Q: The target is a Rap1a immunity protein domain-containing protein from an unclassified Mesorhizobium, possibly just one domain of it.

Target: MKYIIAVAVVLVSSQASKAAEGTQLLGACRELVGGLHSNNQTKDGINVPNTFTSGLCMGSMEMLQALSQLRFQGESRPALALCVPTEVRTTQYARIVVKYLDAHPEELHQDGSYLAYMALNSAFPCKEAQSAK

Starting antibody Fv: VH: QVQLQQSGAELMNPGASVKISCKSTGYGNPFYKWEWVKQRPGHGLEWMGEIDTFFDEINHNEKFKGKAIFTADASSNTAYMELSSLTSEDSAVYYCARTHGLVRGEDNYWGQGTLVTVSA VL: DVLMTQTPLSLPVSLGDQASISCRSSQTDPNNRLSNYLEWYLQKPGQSPKLLIYKVSNRYSGVPDRVSGSGSGTDFTLKISRVEAEDLGVYYCFQDYFYPPTFGGGTKLEIK

Modelled complex:
Amino acid sequence: MKYIIAVAVVLVSSQASKAAEGTQLLGACRELVGGLHSNNQTKDGINVPNTFTSGLCMGSMEMLQALSQLRFQGESRPALALCVPTEVRTTQYARIVVKYLDAHPEELHQDGSYLAYMALNSAFPCKEAQSAK
Amino acid sequence: QVQLQQSGAELMNPGASVKISCKSTGYGNPFYKWEWVKQRPGHGLEWMGEIDTFFDEINHNEKFKGKAIFTADASSNTAYMELSSLTSEDSAVYYCARTHGLVRGEDNYWGQGTLVTVSA
Amino acid sequence: DVLMTQTPLSLPVSLGDQASISCRSSQTDPNNRLSNYLEWYLQKPGQSPKLLIYKVSNRYSGVPDRVSGSGSGTDFTLKISRVEAEDLGVYYCFQDYFYPPTFGGGTKLEIK
Repeated sequence: MKYIIAVAVVLVSSQASKAAEGTQLLGACRELVGGLHSNNQTKDGINVPNTFTSGLCMGSMEMLQALSQLRFQGESRPALALCVPTEVRTTQYARIVVKYLDAHPEELHQDGSYLAYMALNSAFPCKEAQSAK
Repeated sequence: QVQLQQSGAELMNPGASVKISCKSTGYGNPFYKWEWVKQRPGHGLEWMGEIDTFFDEINHNEKFKGKAIFTADASSNTAYMELSSLTSEDSAVYYCARTHGLVRGEDNYWGQGTLVTVSA
Repeated sequence: DVLMTQTPLSLPVSLGDQASISCRSSQTDPNNRLSNYLEWYLQKPGQSPKLLIYKVSNRYSGVPDRVSGSGSGTDFTLKISRVEAEDLGVYYCFQDYFYPPTFGGGTKLEIK
């Protein structure tokens, strides 16, 4: 698909680069993750930092979670091949993304949304569909 | 399939320390925890603590802080628990478990248990 | 620590009977989040515990459909519709929501 690849590359390179780059996503999500604090009372007792930059990361992770639930009409498999289990919390999305980006500094020039997708897909590979079941 | 093999039974003197190993074989997902569980003879199960290997976090049951130290070696797929200042109350079977760190009902594997006996 | 109270402590049965085991938590949460971390284990004599049920009602891989779980809030139940010899042992409920995680005291399912 030559045109699809070329269009994707052009769209990534022509966007407002500061908002779309992996370094900006990593910076926002490092602030979120670095400010997480467990209250040591319950499994869900995690305090999230109250900053605008942390909110940008959290909003991005919430969008990815919502996109993971999309299905084409009449299909049960994820439309975007994003197979993150529903009980994975958005703070955990951010932690996975930071871990991935820290391990892949050679990729940080790429689009932040693409890198977040790759991080989650690497962490939760989709299993092949079982056609007879 | 993941299998866990724990080190053998230990007979220890009071005041000594013992280190129990738990080795994983087979392939598993990268999001896993090592969990440790104590069972005294004729008693139930007691959760001691965990290591989350993906996020590098250790959580203790407060009761065992200072008694148990948890470590792991990713290169050998082996977790360790060290018990210090042993007393007769430390005589028990100790289980390790390897569980999924993020998803309930995935990967749940248990070692065979290690009997620690502390002489009177 | 959250106390998980199991009843009965011993449950003698004949093969083919129905069995029902209760687990009650000493604490509640307003959003019923405990249910997302409520599990049942079976420990057969001389063996390690094995997961049967997670998130109150979901069967772990390999667990037969005669084993079921239910409940919400602070009250949870494990049922076995037709007891077989392989079902004998000590059953534990387990919660991993309140820190620290705690097991129930156990219920021994045994032959009359």

How does the starting design sit?

A: Structures and binding outcomes here are all computed, not measured, and numbering runs sequentially along each chain. VH F31, F54, F55 and L102 cover a largely helical target surface that includes Q92, I96, A123 and F124. VH D56 and E57 form salt bridges with target K99 and R95. VL Y97, F98 and Y99 follow the target's N40 to D44 loop, while VL R33, K55 and D96 pair with target D44, E87 and K43, respectively.

Q: Is VH F31I with VH E57D predicted to improve on the start?

A: No, a large step backward. VH F31 lay against target I96, A123 and F124, and VH E57 paired with R95. The variant cannot be placed reliably, so neither substitution can be singled out.

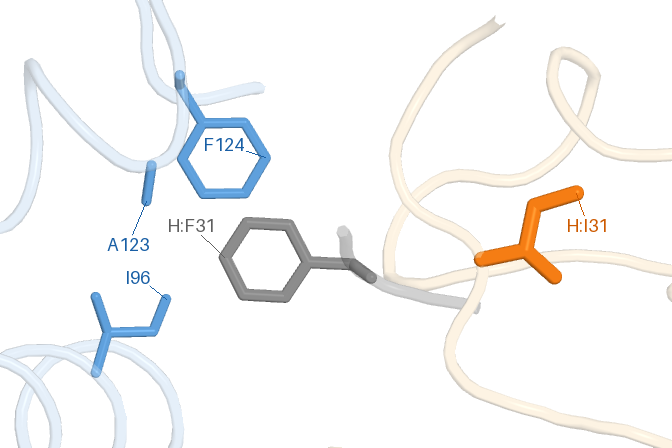
VH F31I is overlaid on the earlier pose near target I96, A123 and F124, with the old side chain gray, the new one orange and the target blue. Only one of the repeated predictions is pictured each time, with dashes for its possible hydrogen bonds; a bond that most other predictions lack is treated as absent in the text.

Q: Evaluate VH P30I with VL Y99V: better, worse or equivalent?

A: A better predicted binder. VH I30 reaches target A123, where proline had no steady contact. VL V99 keeps tyrosine's contacts with N40 and Q41, including the backbone hydrogen bond, and adds T42, so a compact side chain may suit this loop. VL Y97 gains a hydrogen bond to D44. Both substitutions carry forward into the running best.

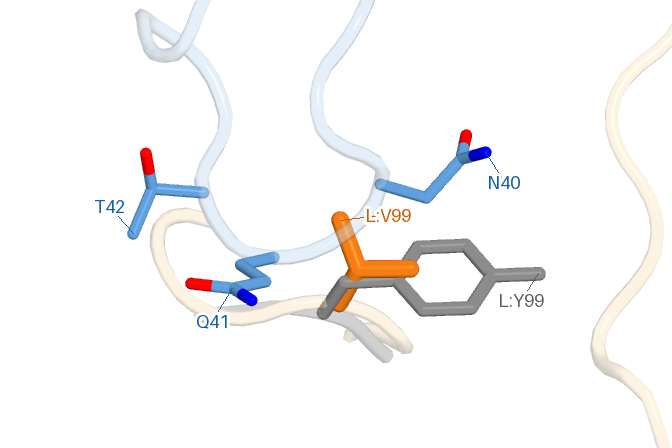
VL Y99V is shown with target N40, Q41 and T42.

Q: Should VH F54Y with VH F55L go into affinity maturation?

A: No; the pair is predicted to undermine binding severely. VH F54 lay against target I96 and K99 and made a backbone hydrogen bond to K99, whereas tyrosine only grazes Q92 and K99. VH L55 keeps R95 but loses I96. Uncovering that nonpolar side chain is a plausible cost.

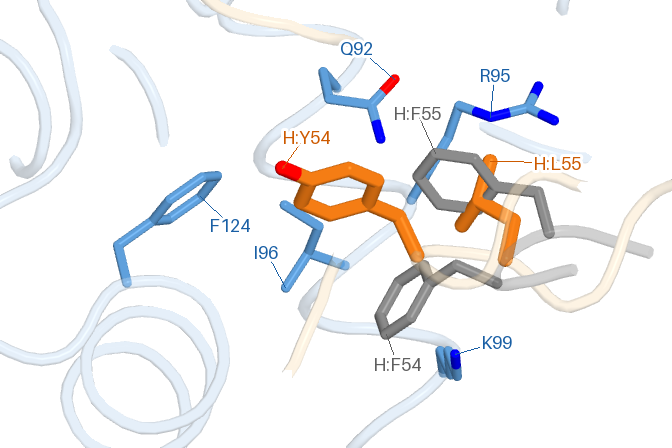
VH F54Y and F55L are shown with target Q92, R95, I96 and K99.

Q: Would VH E57D, VL Y37F and VL Y97Q together be a gain or a loss?

A: A predicted loss. VH D57 still pairs with target R95. VL F37, lacking the hydroxyl, gives up a hydrogen bond to R89 and shifts from K43 to E87. VL Q97 keeps its hydrogen bonds but loses the ring's packing against T42 and D44, suggesting that polar contacts alone may not suffice there.

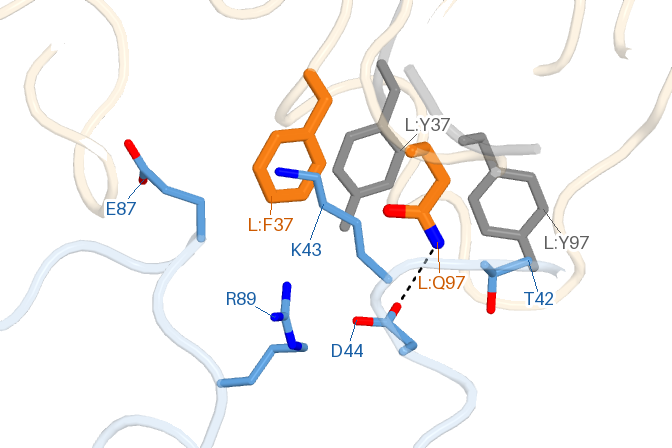
VL Y97Q and Y37F are shown with target T42, K43, D44, E87 and R89.

Q: Are VH T53V, VL P30S and VL V99Y predicted to improve on the running best?

A: No, a step backward. Neither VH 53 nor VL 30 steadily touches the target before or after, and VL Y99 makes the same contacts as valine. VL Y97 trades its D44 hydrogen bond for contact with K43, but the contacts explain little.

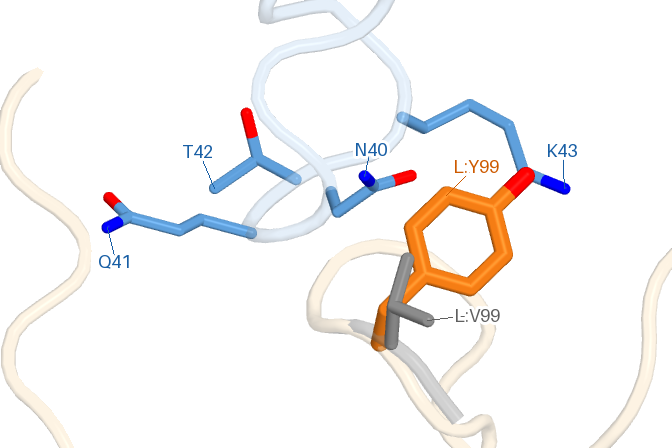
VL V99Y is shown with target N40, Q41, T42 and K43.

Q: How does VL Y37F with VL F98L rate: better, worse or equivalent?

A: Much worse, by prediction. VL F37 loses tyrosine's contacts with target K43 and R89 and only brushes E87. VL F98 rested on T42, while leucine just skims Q41 and T42. Both changes appear to loosen the hold on this loop.

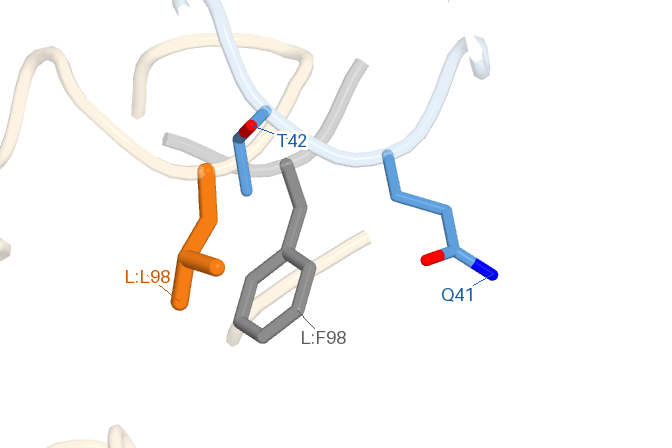
VL F98L is shown with target Q41 and T42.

Q: Do VH F31S, VH L102I and VL Y97K belong in affinity maturation?

A: No; they are expected to weaken binding greatly, and no dependable pose emerges. The original residues touched target I96, A123 and F124, then Q92, then T42 to D44, respectively. Serine offers little nonpolar surface and lysine might repel K43, but both explanations are conjecture.

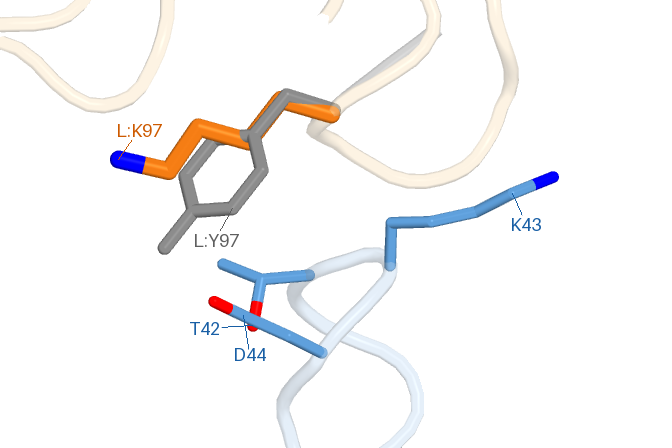
VL Y97K is overlaid on the earlier pose near target T42, K43 and D44.

Q: Is VH F31I with VH W34Y a gain or a loss?

A: A predicted gain. VH I31 keeps target I96 and A123 but releases F124, which VH H100 and L102 now contact. VH R104 is no longer close to the like-charged K43. VH 34 has no steady target contact either way, so any effect is probably indirect. Both carry forward, showing that F31I can work in different company from the first trial's.

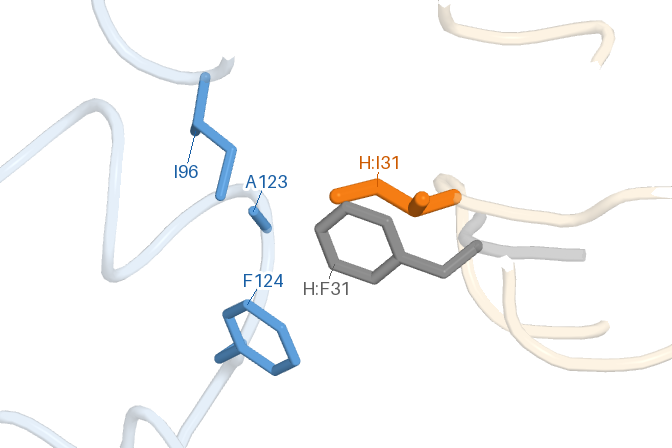
VH F31I is shown with target I96, A123 and F124.

Q: Is VH I30A with VL Y97H predicted to be an improvement?

A: No, a step backward. VH A30 loses target A123, presumably for lack of reach. VL H97 keeps T42 and the backbone bond to K43, but no longer lies against K43 and D44. Both smaller side chains cover less of the target.

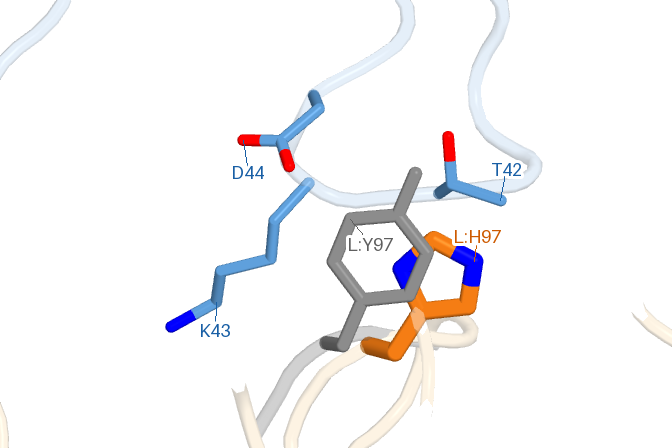
VL Y97H is shown with target T42, K43 and D44.

Q: Evaluate VH I30P, VH T53V and VH D56G together: better, worse or equivalent?

A: A better predicted binder. The restored VH P30 touches target P125 as well as A123, a fitting nonpolar match. VH 53 remains without steady contact. VH G56 gives up the K99 salt bridge, which is therefore dispensable here, and VH R104 gains a backbone hydrogen bond to E87. All three carry forward, with the credit undivided.

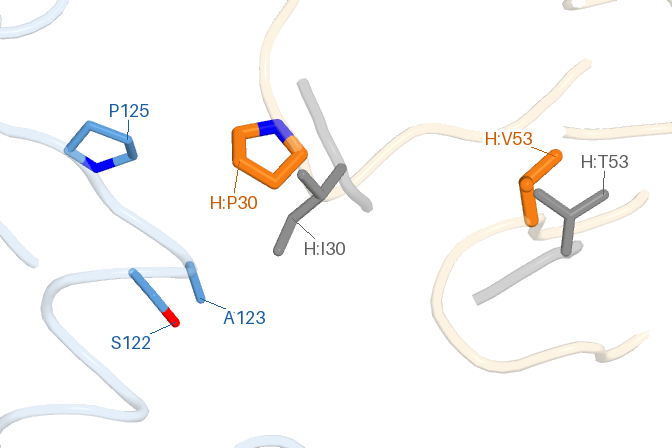
VH I30P and T53V are shown with target S122, A123 and P125.

Q: Should VH F55Y with VL Y97E go into affinity maturation?

A: No; the predicted damage to binding is large, and the variant has no trustworthy placement. VH F55 covered target R95 and I96, and VL Y97 bound T42 to D44. Glutamate might be repelled by D44, though no contacts confirm that.

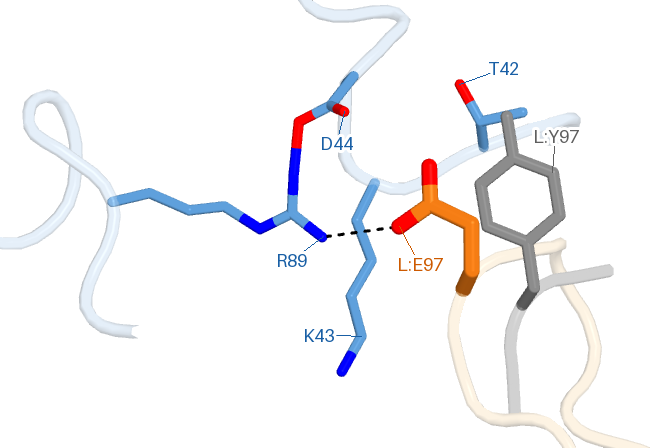
VL Y97E is shown with target T42, K43, D44 and R89.

Q: Would VH F55Y with VH R104K be a gain or a loss?

A: A predicted loss. VH Y55 keeps target R95 and adds a hydrogen bond to Q92, but leaves I96. VH I31 also loses I96, although F54 picks it up. VH K104 retains the backbone bond to E87 and avoids K43. These polar benefits apparently fail to offset the rearranged packing.

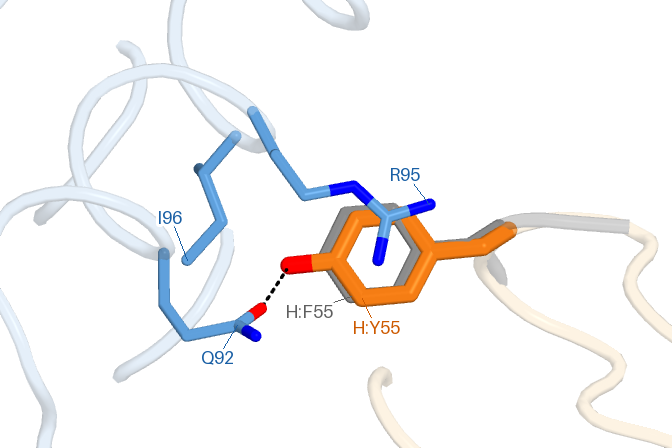
VH F55Y is shown with target Q92, R95 and I96.

Q: Are VH F54Q, VL K55N and VL Y97H predicted to beat the running best?

A: No, they fall far behind, with no reliable pose. The changes remove a ring beside target K99, the charge that paired with E87, and the tyrosine along T42 to D44. Any of these could matter.

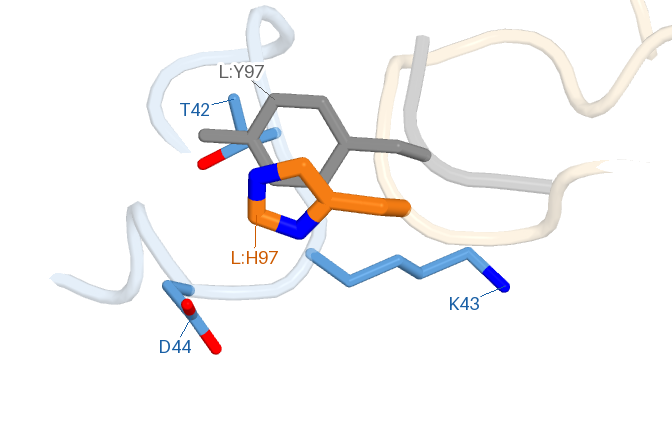
VL Y97H is shown with target T42, K43 and D44.

Q: Is VL S35I with VL F98Y better, worse or equivalent?

A: Equivalent in the prediction, so the running best stands. VL 35 has no steady target contact as either residue. VL Y98 rests on T42 as phenylalanine did, suggesting that the ring does the work and the hydroxyl is tolerated.

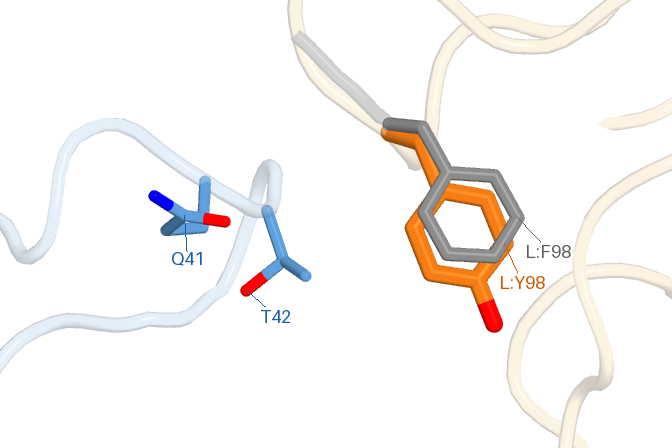
VL F98Y is shown with target Q41 and T42.

Q: Should VH G101A with VH L102Y enter affinity maturation?

A: No; binding is predicted to suffer badly. VH Y102 extends leucine's Q92 contact to target V88 and F124 and adds a hydrogen bond to Q92, while VH 101 stays out of steady contact. However, VH I31 loses I96, H100 loses F124 and R104 loses its E87 bond. The added bulk, or the loss of glycine's flexibility, may displace neighbours.

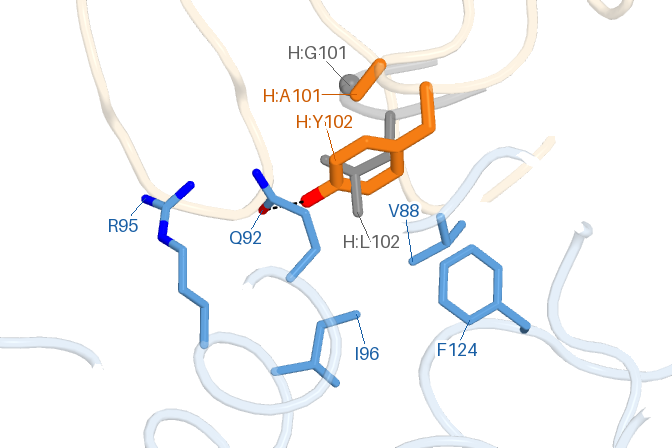
VH L102Y and G101A are shown with target V88, Q92, I96 and F124.

Q: Is VH Y27F with VH P30T a gain or a loss?

A: A predicted loss. VH F27 loses tyrosine's contact with target Q130, VH T30 loses A123 and P125, and VH I31 slips off I96. Threonine may be too polar for the patch proline covered, though its effect is not isolated.

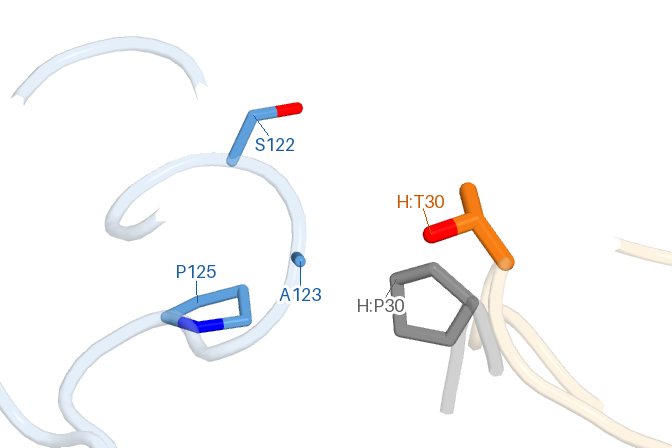
VH P30T is shown with target S122, A123 and P125.

Q: Are VH E106D, VL F98Y and VL V99Y predicted to be an improvement?

A: No, a step backward. VH D106 loses a marginal contact with target K127, and VL Y98 keeps T42. VL Y99 holds Q41 but loses N40 and T42, and VH R104 loses its E87 bond. Since F98Y was tolerated earlier, suspicion leans toward V99Y, without proof.

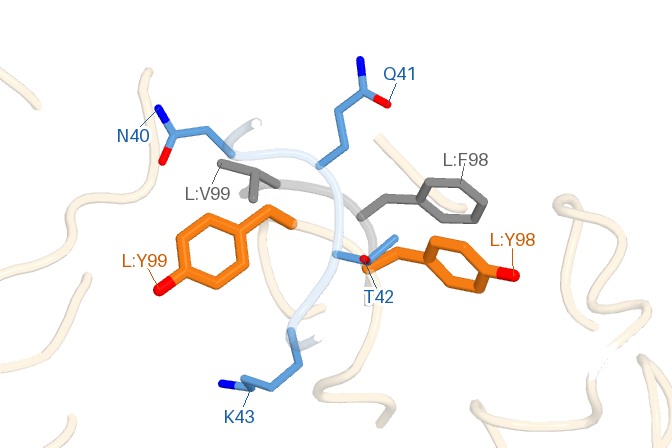
VL V99Y and F98Y are shown with target N40, Q41, T42 and K43.

Q: Which design is best overall?

A: The tenth trial's, predicted to bind far better than the start, with a confidently modelled interface. It carries VH F31I, W34Y, T53V and D56G, plus VL Y99V.

Final design: VH: QVQLQQSGAELMNPGASVKISCKSTGYGNPIYKYEWVKQRPGHGLEWMGEIDVFFGEINHNEKFKGKAIFTADASSNTAYMELSSLTSEDSAVYYCARTHGLVRGEDNYWGQGTLVTVSA VL: DVLMTQTPLSLPVSLGDQASISCRSSQTDPNNRLSNYLEWYLQKPGQSPKLLIYKVSNRYSGVPDRVSGSGSGTDFTLKISRVEAEDLGVYYCFQDYFVPPTFGGGTKLEIK

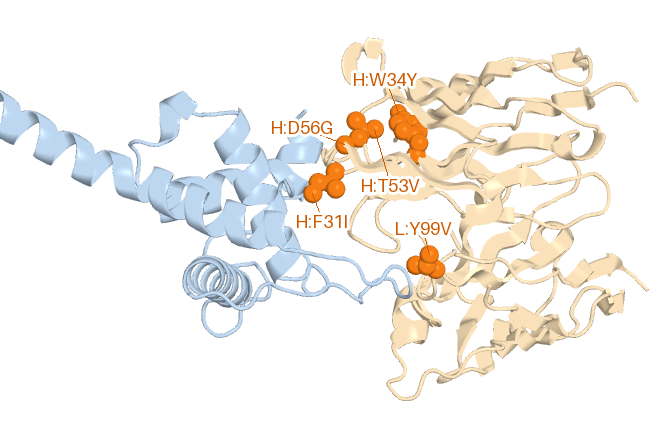
The final complex shows the target in pale blue, the binder in pale orange and side chains that differ from the start as orange spheres.

Q: What does this target want from a binder?

A: The predictions favor nonpolar cover over target I96 and A123 to P125: proline or isoleucine at VH 30, isoleucine at VH 31, and phenylalanine at VH 54 and 55, with a flexible G101 and modest L102 nearby. Along target N40 to D44, they favor tyrosine at VL 37 and 97, an aromatic ring at VL 98 and a compact valine at VL 99. The best design keeps salt bridges from VH E57 to R95 and from VL R33, K55 and D96 to D44, E87 and K43, but does without one to K99.

The predictions discourage replacing VL Y97, adding hydroxyls at VH 54 or 55, putting alanine or threonine at VH 30, and enlarging VH 101 and 102. Because every trial combines substitutions, these preferences are inferences about individual positions.